# Fitting a nanobody to a helical face of MreB

How can a binder cover a greasy surface that is interrupted by charges? This site on the rod shape-determining protein MreB, from Pseudomonadales, mixes hydrophobic side chains with arginines and glutamates across helices and a neighbouring loop. Burying the former is generally favourable, while burying the latter can cost hydration.

The target sequence is: MRKALTVELYVKVATDTFRISLLSEPGREQSFRSTEVFTTRRLLVGEFSIAENCLKKAIASVVGKSLIPKSVAVVIHPEEMVDGGLSQVEERIYRELCYGAGARKVALWVGKDLSPSELRKLLDKV

The starting nanobody is: QVQLQESGGGLVQPGGSLRLSCAASGSIKNVILRGWYRQPPGKQREWVATISYTGNTRYADSVKGRFAISRDNAKNTVYLQMNDLKPEDTAVYYCNALTVEDDSWGQGTQVTVSS

Backbone model:
Amino acid sequence: MRKALTVELYVKVATDTFRISLLSEPGREQSFRSTEVFTTRRLLVGEFSIAENCLKKAIASVVGKSLIPKSVAVVIHPEEMVDGGLSQVEERIYRELCYGAGARKVALWVGKDLSPSELRKLLDKV
Amino acid sequence: QVQLQESGGGLVQPGGSLRLSCAASGSIKNVILRGWYRQPPGKQREWVATISYTGNTRYADSVKGRFAISRDNAKNTVYLQMNDLKPEDTAVYYCNALTVEDDSWGQGTQVTVSS
Repeated sequence: MRKALTVELYVKVATDTFRISLLSEPGREQSFRSTEVFTTRRLLVGEFSIAENCLKKAIASVVGKSLIPKSVAVVIHPEEMVDGGLSQVEERIYRELCYGAGARKVALWVGKDLSPSELRKLLDKV
Repeated sequence: QVQLQESGGGLVQPGGSLRLSCAASGSIKNVILRGWYRQPPGKQREWVATISYTGNTRYADSVKGRFAISRDNAKNTVYLQMNDLKPEDTAVYYCNALTVEDDSWGQGTQVTVSS
């Protein structure tokens, strides 16, 4: 039986920025600022294609090259413009952003930073 | 904002083919994704396929290799080509358009696969 390598990522979203860490290496967060603006006055992800391109490159950088096929799982955590909670459209935008950037499995979180064990629990429910 | 109209549903035998169409009108310039979903009898609506504005496609595992999503930008129309249809594909099929502010759905078209 052949097993695919699964890479689990914690992706935090802020103004024009993604901060990404591997769940296996929680203290090694990397920051990726978009070269083009994707945050608008009303929406943290207002320019979807710009955000998607940035996240795709960021995930590729963190995951690296491998001879073994990798399955990417993401917990996406918007840190701004979340007061009052997310609308259903906003929740879908974050999920579709991750899918478009190469994730196969996506969980959405809003709130305080989560520990690796909490992140894995969210991913297990997806 | 975005109005969607499905067509092309119907009754087909197992192993047959159908092509669904979804014409879009209204505020179509801001659409980032078009997609197809389906609701089988007695079940929740489930994702089938999406196509991004750049043309990238994604498919549910249950339809990979049998279904193909495509678009014609001149007609503002997205298609779902369904081949090798199975009784399990019986459902109401809905098309979808997503913008950063709005998630629009068509009325649905019935596909029935029965011998």

All structures and binding outcomes here come from computation, not measurement. Residues are numbered sequentially along each chain, without an antibody numbering scheme. Each variant is built on and compared with the working design, the best one so far, and every substitution is in the binder.

## R58->K

In CDR2, R58 forms a salt bridge with target E96 and rests against target Y99. What is the expected binding outcome of R58->K?

Probably much diminished binding. The variant cannot be placed reliably on the target and is dropped. Lysine keeps the charge, so the likely loss is arginine's reach and its flat guanidinium group, which suits an aromatic neighbour.

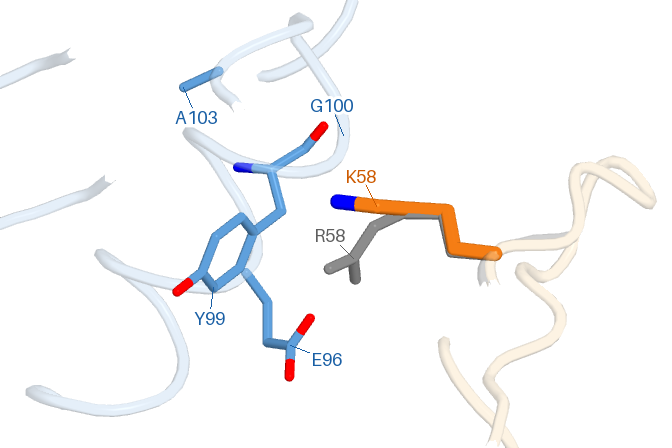
R58->K is overlaid on the earlier pose near target E96 and Y99, with the old side chain gray, the new one orange and target residues blue. Only one of the repeated predictions is pictured each time, with dashes for its possible hydrogen bonds; a bond that most other predictions lack is treated as absent in the text.

## N56->E

N56, also in CDR2, only grazes target K56. Is N56->E expected to increase affinity?

No; a large decrease is expected, with no dependable pose. A nearby lysine might seem to invite an acid, but glutamate is costly to dehydrate, and this face also carries negative charges. The old contact is too faint to settle the cause.

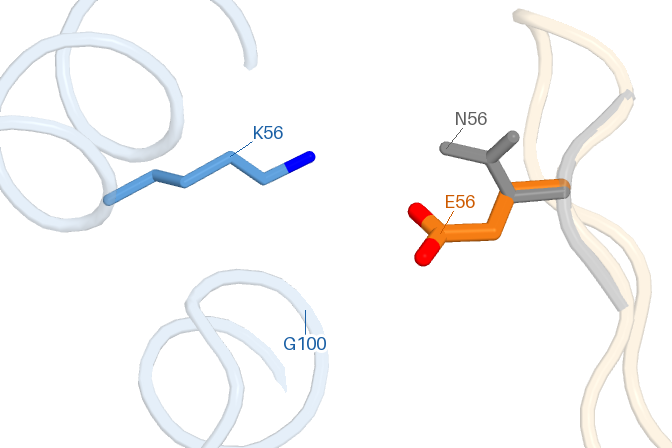
N56->E is overlaid on the earlier pose near target K56 and G100.

## I32->W + L98->R

I32 in CDR1 lies against target F48, and L98 in CDR3 against target R92 and I93. After I32->W + L98->R, how well does the nanobody bind?

Probably far less well than before, and its position becomes uncertain. Tryptophan may be too bulky, or the new arginine may be repelled by target R92. The pair cannot separate these explanations.

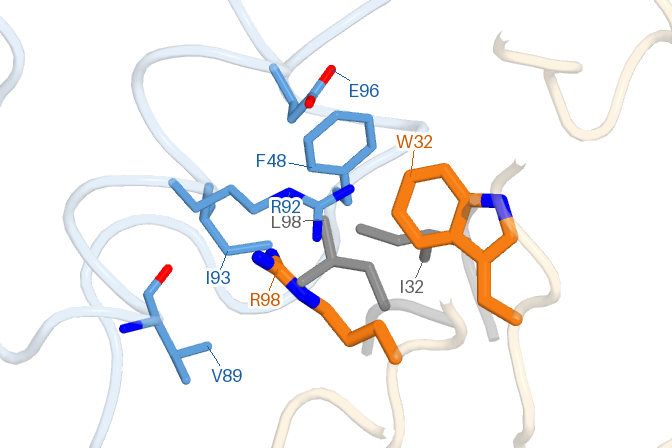
I32->W + L98->R is overlaid on the earlier pose near target F48, R92 and I93.

## L98->S + V100->F

In CDR3, L98 covers target R92 and I93, while V100 meets target L43 and I93. Is predicted binding lower or higher after L98->S + V100->F?

Much lower, with no convincing placement. Serine gives up hydrophobic surface, and a rigid phenyl ring may not fit where valine sits. Either could be responsible.

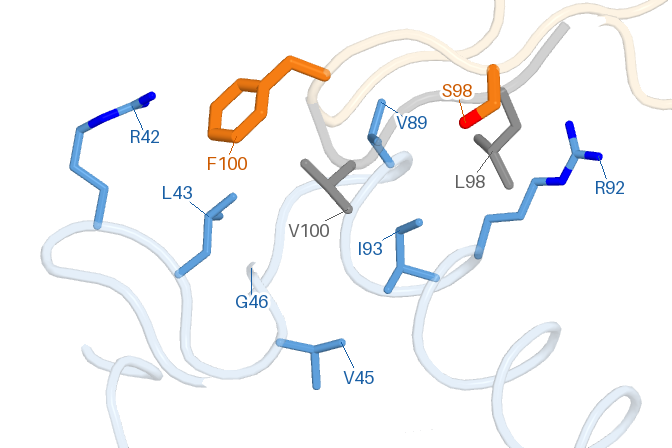
L98->S + V100->F is overlaid on the earlier pose near target L43, R92 and I93.

## E101->L

E101 in CDR3 makes a salt bridge with R42 in the target's loop. How does E101->L alter recognition of the target?

Predicted recognition worsens sharply, and no clear pose emerges. Leucine cannot pair with arginine, which suggests that this charge helps position the starting design. That design remains the working one.

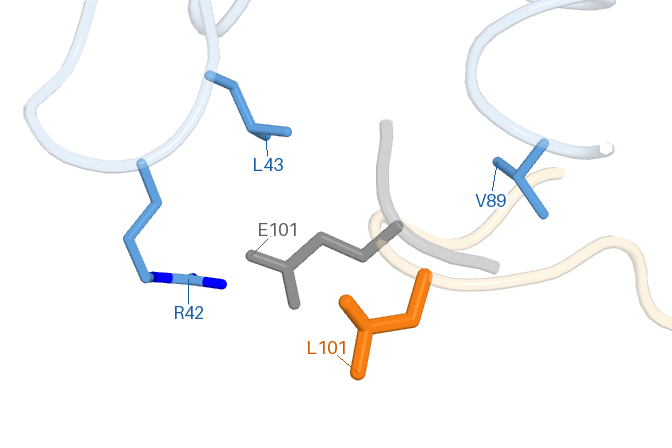
E101->L is overlaid on the earlier pose near target R42 and L43.

## I28->V + T54->R

Neither I28 in CDR1 nor T54 in CDR2 touches the target consistently. What is the expected binding outcome of I28->V + T54->R?

Probably improved binding, and this becomes the working design. R54 forms a salt bridge with target E52 and a hydrogen bond to target N53. Binder Y53 gains packing against target F48 and E52, plus a hydrogen bond to E52. A like-charge encounter between binder K64 and target R104 disappears, as does the bridge from binder E101 to target R42.

V28 still makes no lasting contact, so the arginine, long enough to reach the helix, is the likelier contributor, although it is not tested alone.

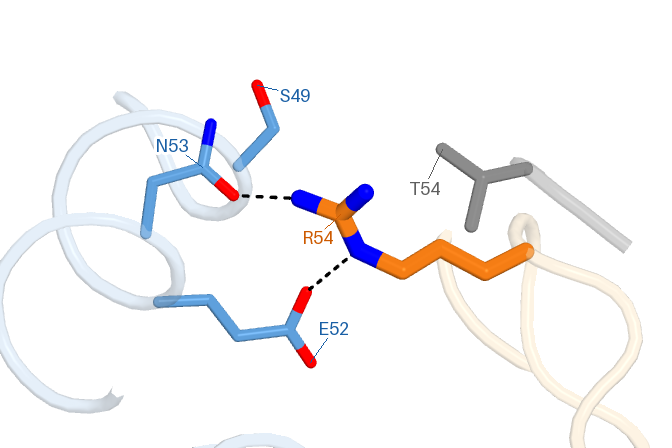
T54->R is shown with target S49, E52 and N53.

## R58->K with R54 present

In the new working design, R58 leans on target Y99 without a listed bridge to target E96. Is R58->K expected to increase affinity in this setting?

No; a large decrease is expected, and R58 stays. K58 hardly reaches Y99. Since lysine fares badly in both settings, arginine's fit against the ring probably matters beyond its charge.

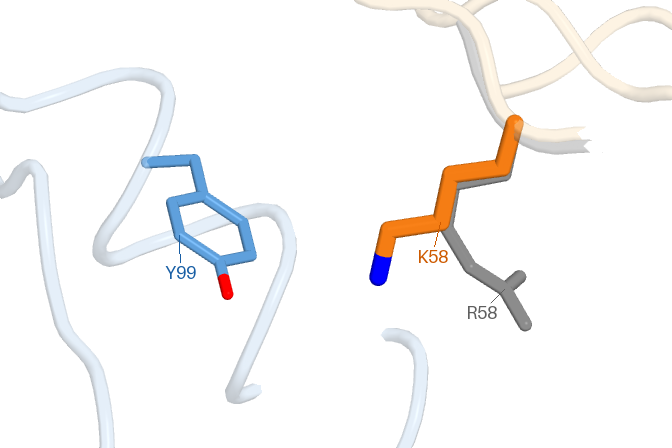
R58->K is shown beside target Y99, with the old binder overlaid on the new pose.

## V100->M

V100 in CDR3 sits against target L43 and I93. After V100->M, how well does the nanobody bind?

Probably better than before, so M100 is carried forward. It retains target I93 and trades L43 for V45, G46 and F48. The longer, flexible chain appears to fill a hydrophobic hollow between loop and helices that valine only partly occupies.

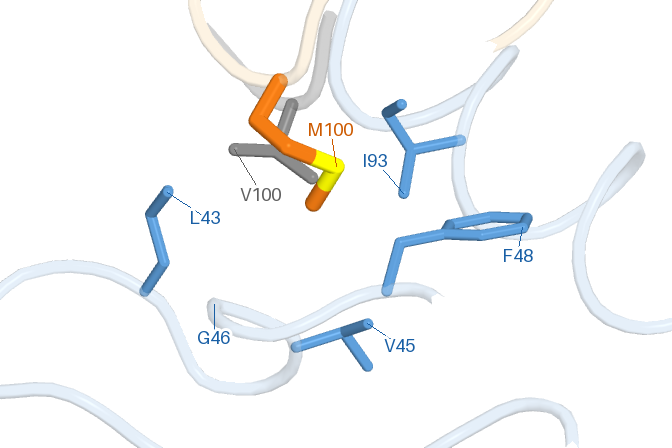
V100->M is shown with target L43, V45, G46, F48 and I93.

## L33->A

L33 in CDR1 packs against target E96. Is predicted binding lower or higher after L33->A?

Lower, and leucine is retained. A33 scarcely touches E96, and although binder L98 picks up contact with that residue, this apparently does not compensate. Even a glutamate offers a carbon stem to pack against, and alanine is probably too short to use it.

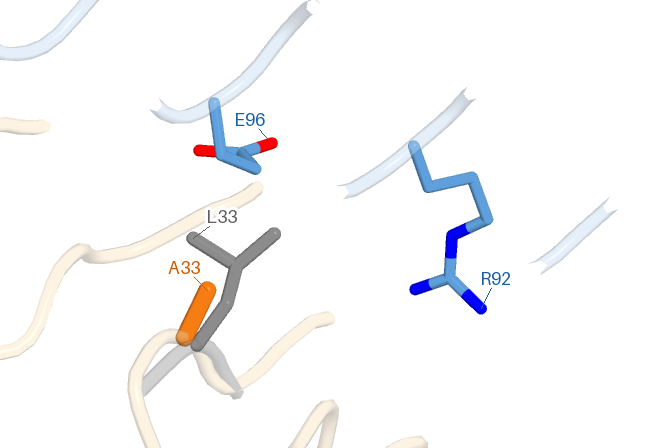
L33->A is shown with target R92 and E96.

## D103->L

D103 in CDR3 forms a salt bridge with target R92. How does D103->L alter recognition of the target?

Predicted recognition improves, and L103 joins the working design. Leucine packs against R92, while both the salt bridge and a hydrogen bond from binder N96 to R92 are lost. An exposed ion pair may be worth little once dehydration is paid for, and covering the arginine's side chain seems to offer more here.

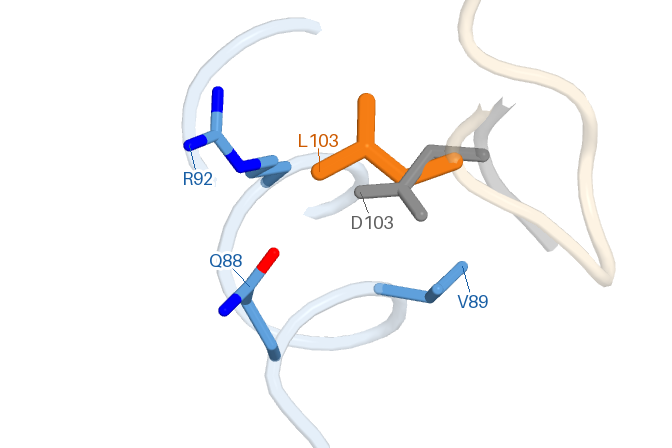
D103->L is shown with target Q88, V89 and R92.

## R34->T + N56->L + M100->L

R34 in CDR1 and N56 in CDR2 have no stable target contacts, while M100 in CDR3 touches target V45, G46, F48 and I93. What is the expected binding outcome of R34->T + N56->L + M100->L?

Probably improved binding, and all three are kept. L56 now lies against target Y99. L100 holds G46, F48 and I93 and exchanges V45 for L43. T34 makes no steady contact, and binder I32 loses a contact with target I93. Added hydrophobic packing is a plausible reason, but no single substitution can take the credit.

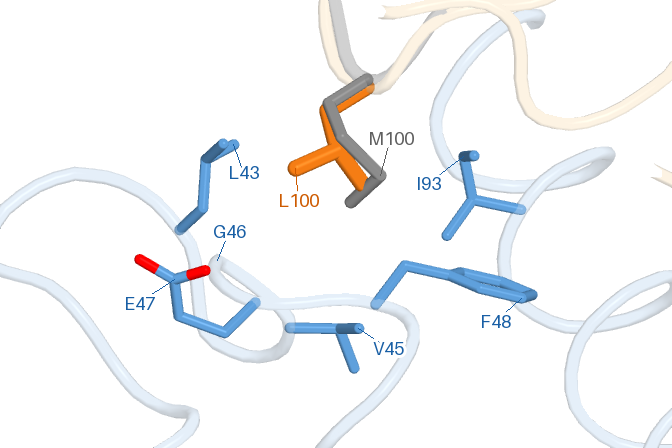
M100->L is shown with target L43, V45, G46, F48 and I93.

## R58->W + L98->I + L103->F

R58 in CDR2 both packs against and hydrogen-bonds to target Y99. In CDR3, L98 touches target V89, R92 and I93, and L103 touches R92. Is R58->W + L98->I + L103->F expected to increase affinity?

No; a large decrease is expected, and the variant, lacking a reliable pose, is set aside. Losing R58 fits the earlier lysine results, but isoleucine's different branching or phenylalanine's bulk could also disrupt the fit.

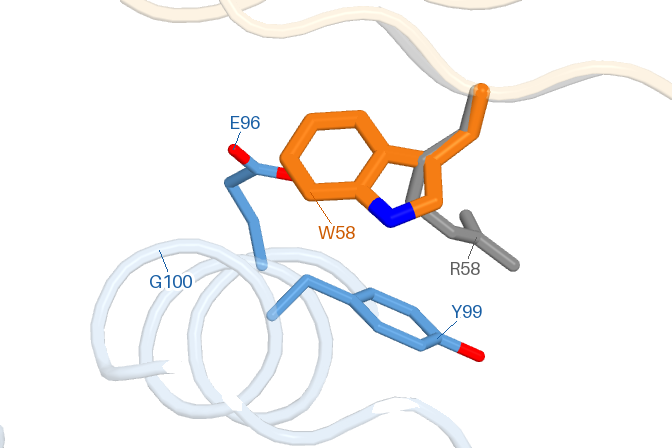
R58->W is overlaid on the earlier pose near target E96, Y99 and G100.

## Y53->I

Y53 in CDR2 spreads across target F48, S49 and E52 and hydrogen-bonds to E52. After Y53->I, how well does the nanobody bind?

Probably less well than before, so tyrosine stays. I53 merely brushes S49. Isoleucine has neither a broad ring nor a hydroxyl, and this partly greasy, partly polar spot probably rewards both.

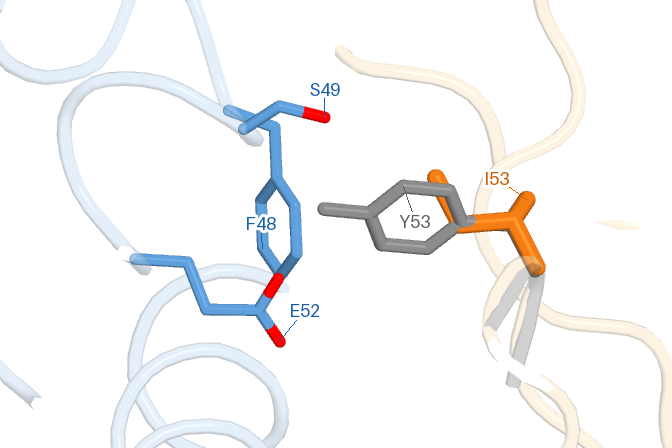
Y53->I is shown with target F48, S49 and E52.

## R54->A + L98->K

R54 in CDR2 pairs with target E52 and hydrogen-bonds to target N53, while L98 in CDR3 covers target V89, R92 and I93. Is predicted binding lower or higher after R54->A + L98->K?

Far lower, with no trustworthy pose, and neither is adopted. Alanine cannot make the polar links, and lysine brings a positive charge to a greasy patch beside target R92. Their shares of the loss are unknown.

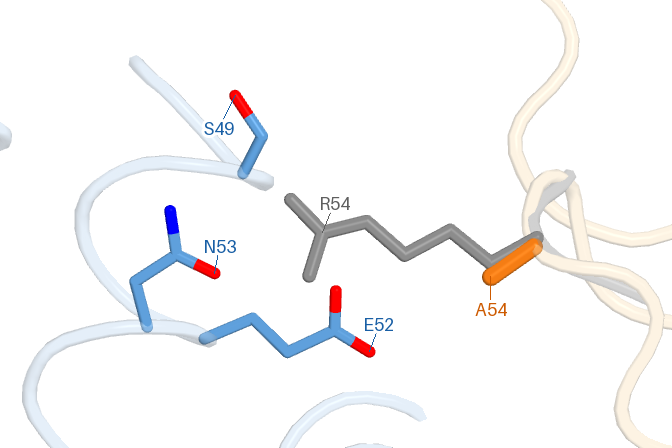
R54->A is overlaid on the earlier pose near target S49, E52 and N53.

## D102->S

D102 in CDR3 has only a glancing contact with target V89. How does D102->S alter recognition of the target?

Predicted recognition is essentially unchanged, and the working design keeps D102. S102 grazes V89 in the same way, suggesting that this charge contributes little. Binder L56 loses its packing on target Y99 without evident cost, so that contact may be marginal too.

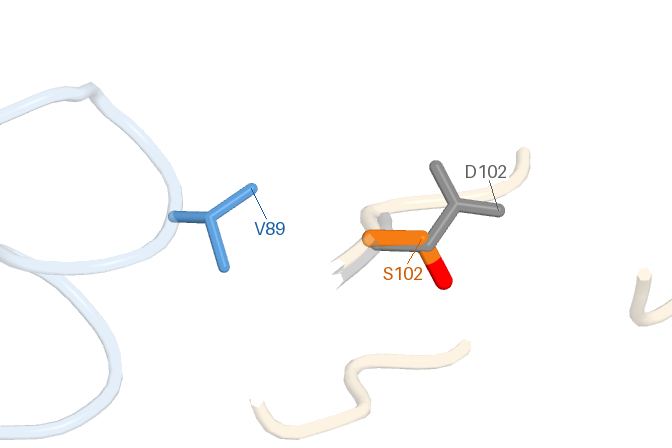
D102->S is shown beside target V89.

## T99->L + L100->F + E101->Q

In CDR3, T99 skims target V89 and I93, and L100 nestles among target L43, G46, F48 and I93. E101 again bridges to target R42 in this working design. What is the expected binding outcome of T99->L + L100->F + E101->Q?

Probably much diminished binding, and the variant is discarded. The nanobody shifts: F100 meets target E47, Q101 meets target T40, and L99 has no steady partner. Binder L98 and L103 both leave target R92. New contacts from binder W47, T50 and L103, to target R92, E96 and V89 respectively, do not make up for this. The ring may not fit the hollow, or the lost charge may release the loop, but neither is isolated.

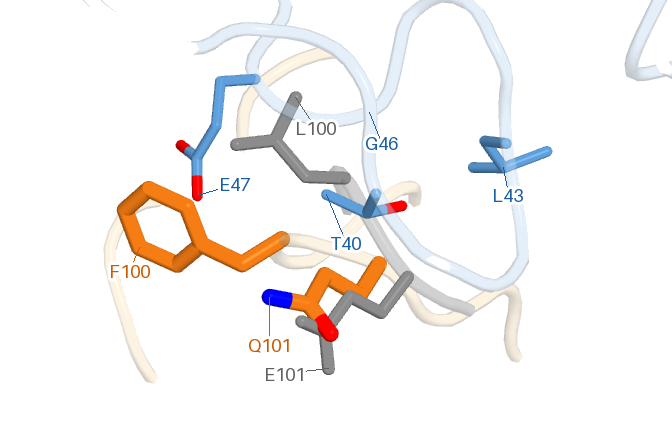
L100->F + E101->Q is shown near target T40, L43, G46 and E47, with the old binder overlaid on the new pose.

## The resulting design

The best design overall carries I28->V + R34->T + T54->R + N56->L + V100->L + D103->L. It is predicted to bind far better than the start, with a confidently modelled interface.

Its sequence is: QVQLQESGGGLVQPGGSLRLSCAASGSVKNVILTGWYRQPPGKQREWVATISYRGLTRYADSVKGRFAISRDNAKNTVYLQMNDLKPEDTAVYYCNALTLEDLSWGQGTQVTVSS

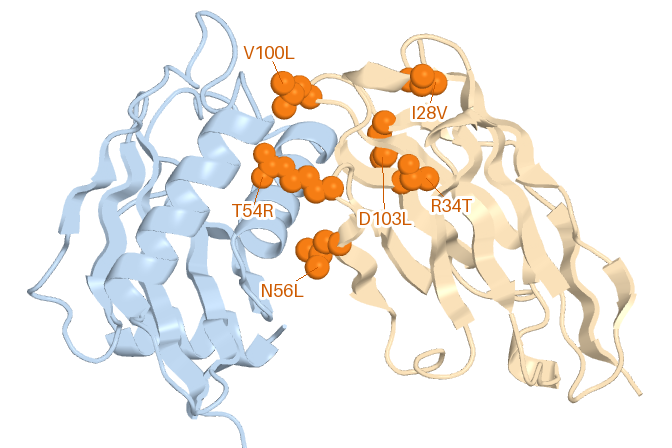
The final complex has the target in pale blue, the binder in pale orange and side chains that differ from the start as orange spheres.

## What the target wants

The predictions favor flexible or branched hydrophobic side chains around target F48 and I93: methionine or leucine at binder position 100, alongside I32 and L98. They also favor leucine at binder positions 33 and 103, against target E96 and R92, with binder Y37 hydrogen-bonding to R92.

Around this core, they favor binder Y53 and R54 facing target E52 and N53, arginine at 58 against target Y99, and glutamate at 101 near target R42, although that bridge comes and goes. Position 102 accepts serine as readily as aspartate.

The substitutions to avoid on individual evidence are lysine at 58, glutamate at 56, leucine at 101, alanine at 33 and isoleucine at 53. Every variant that replaces L98 or puts phenylalanine at 100 is also predicted to bind much worse, but each carries other substitutions, so those warnings are less certain.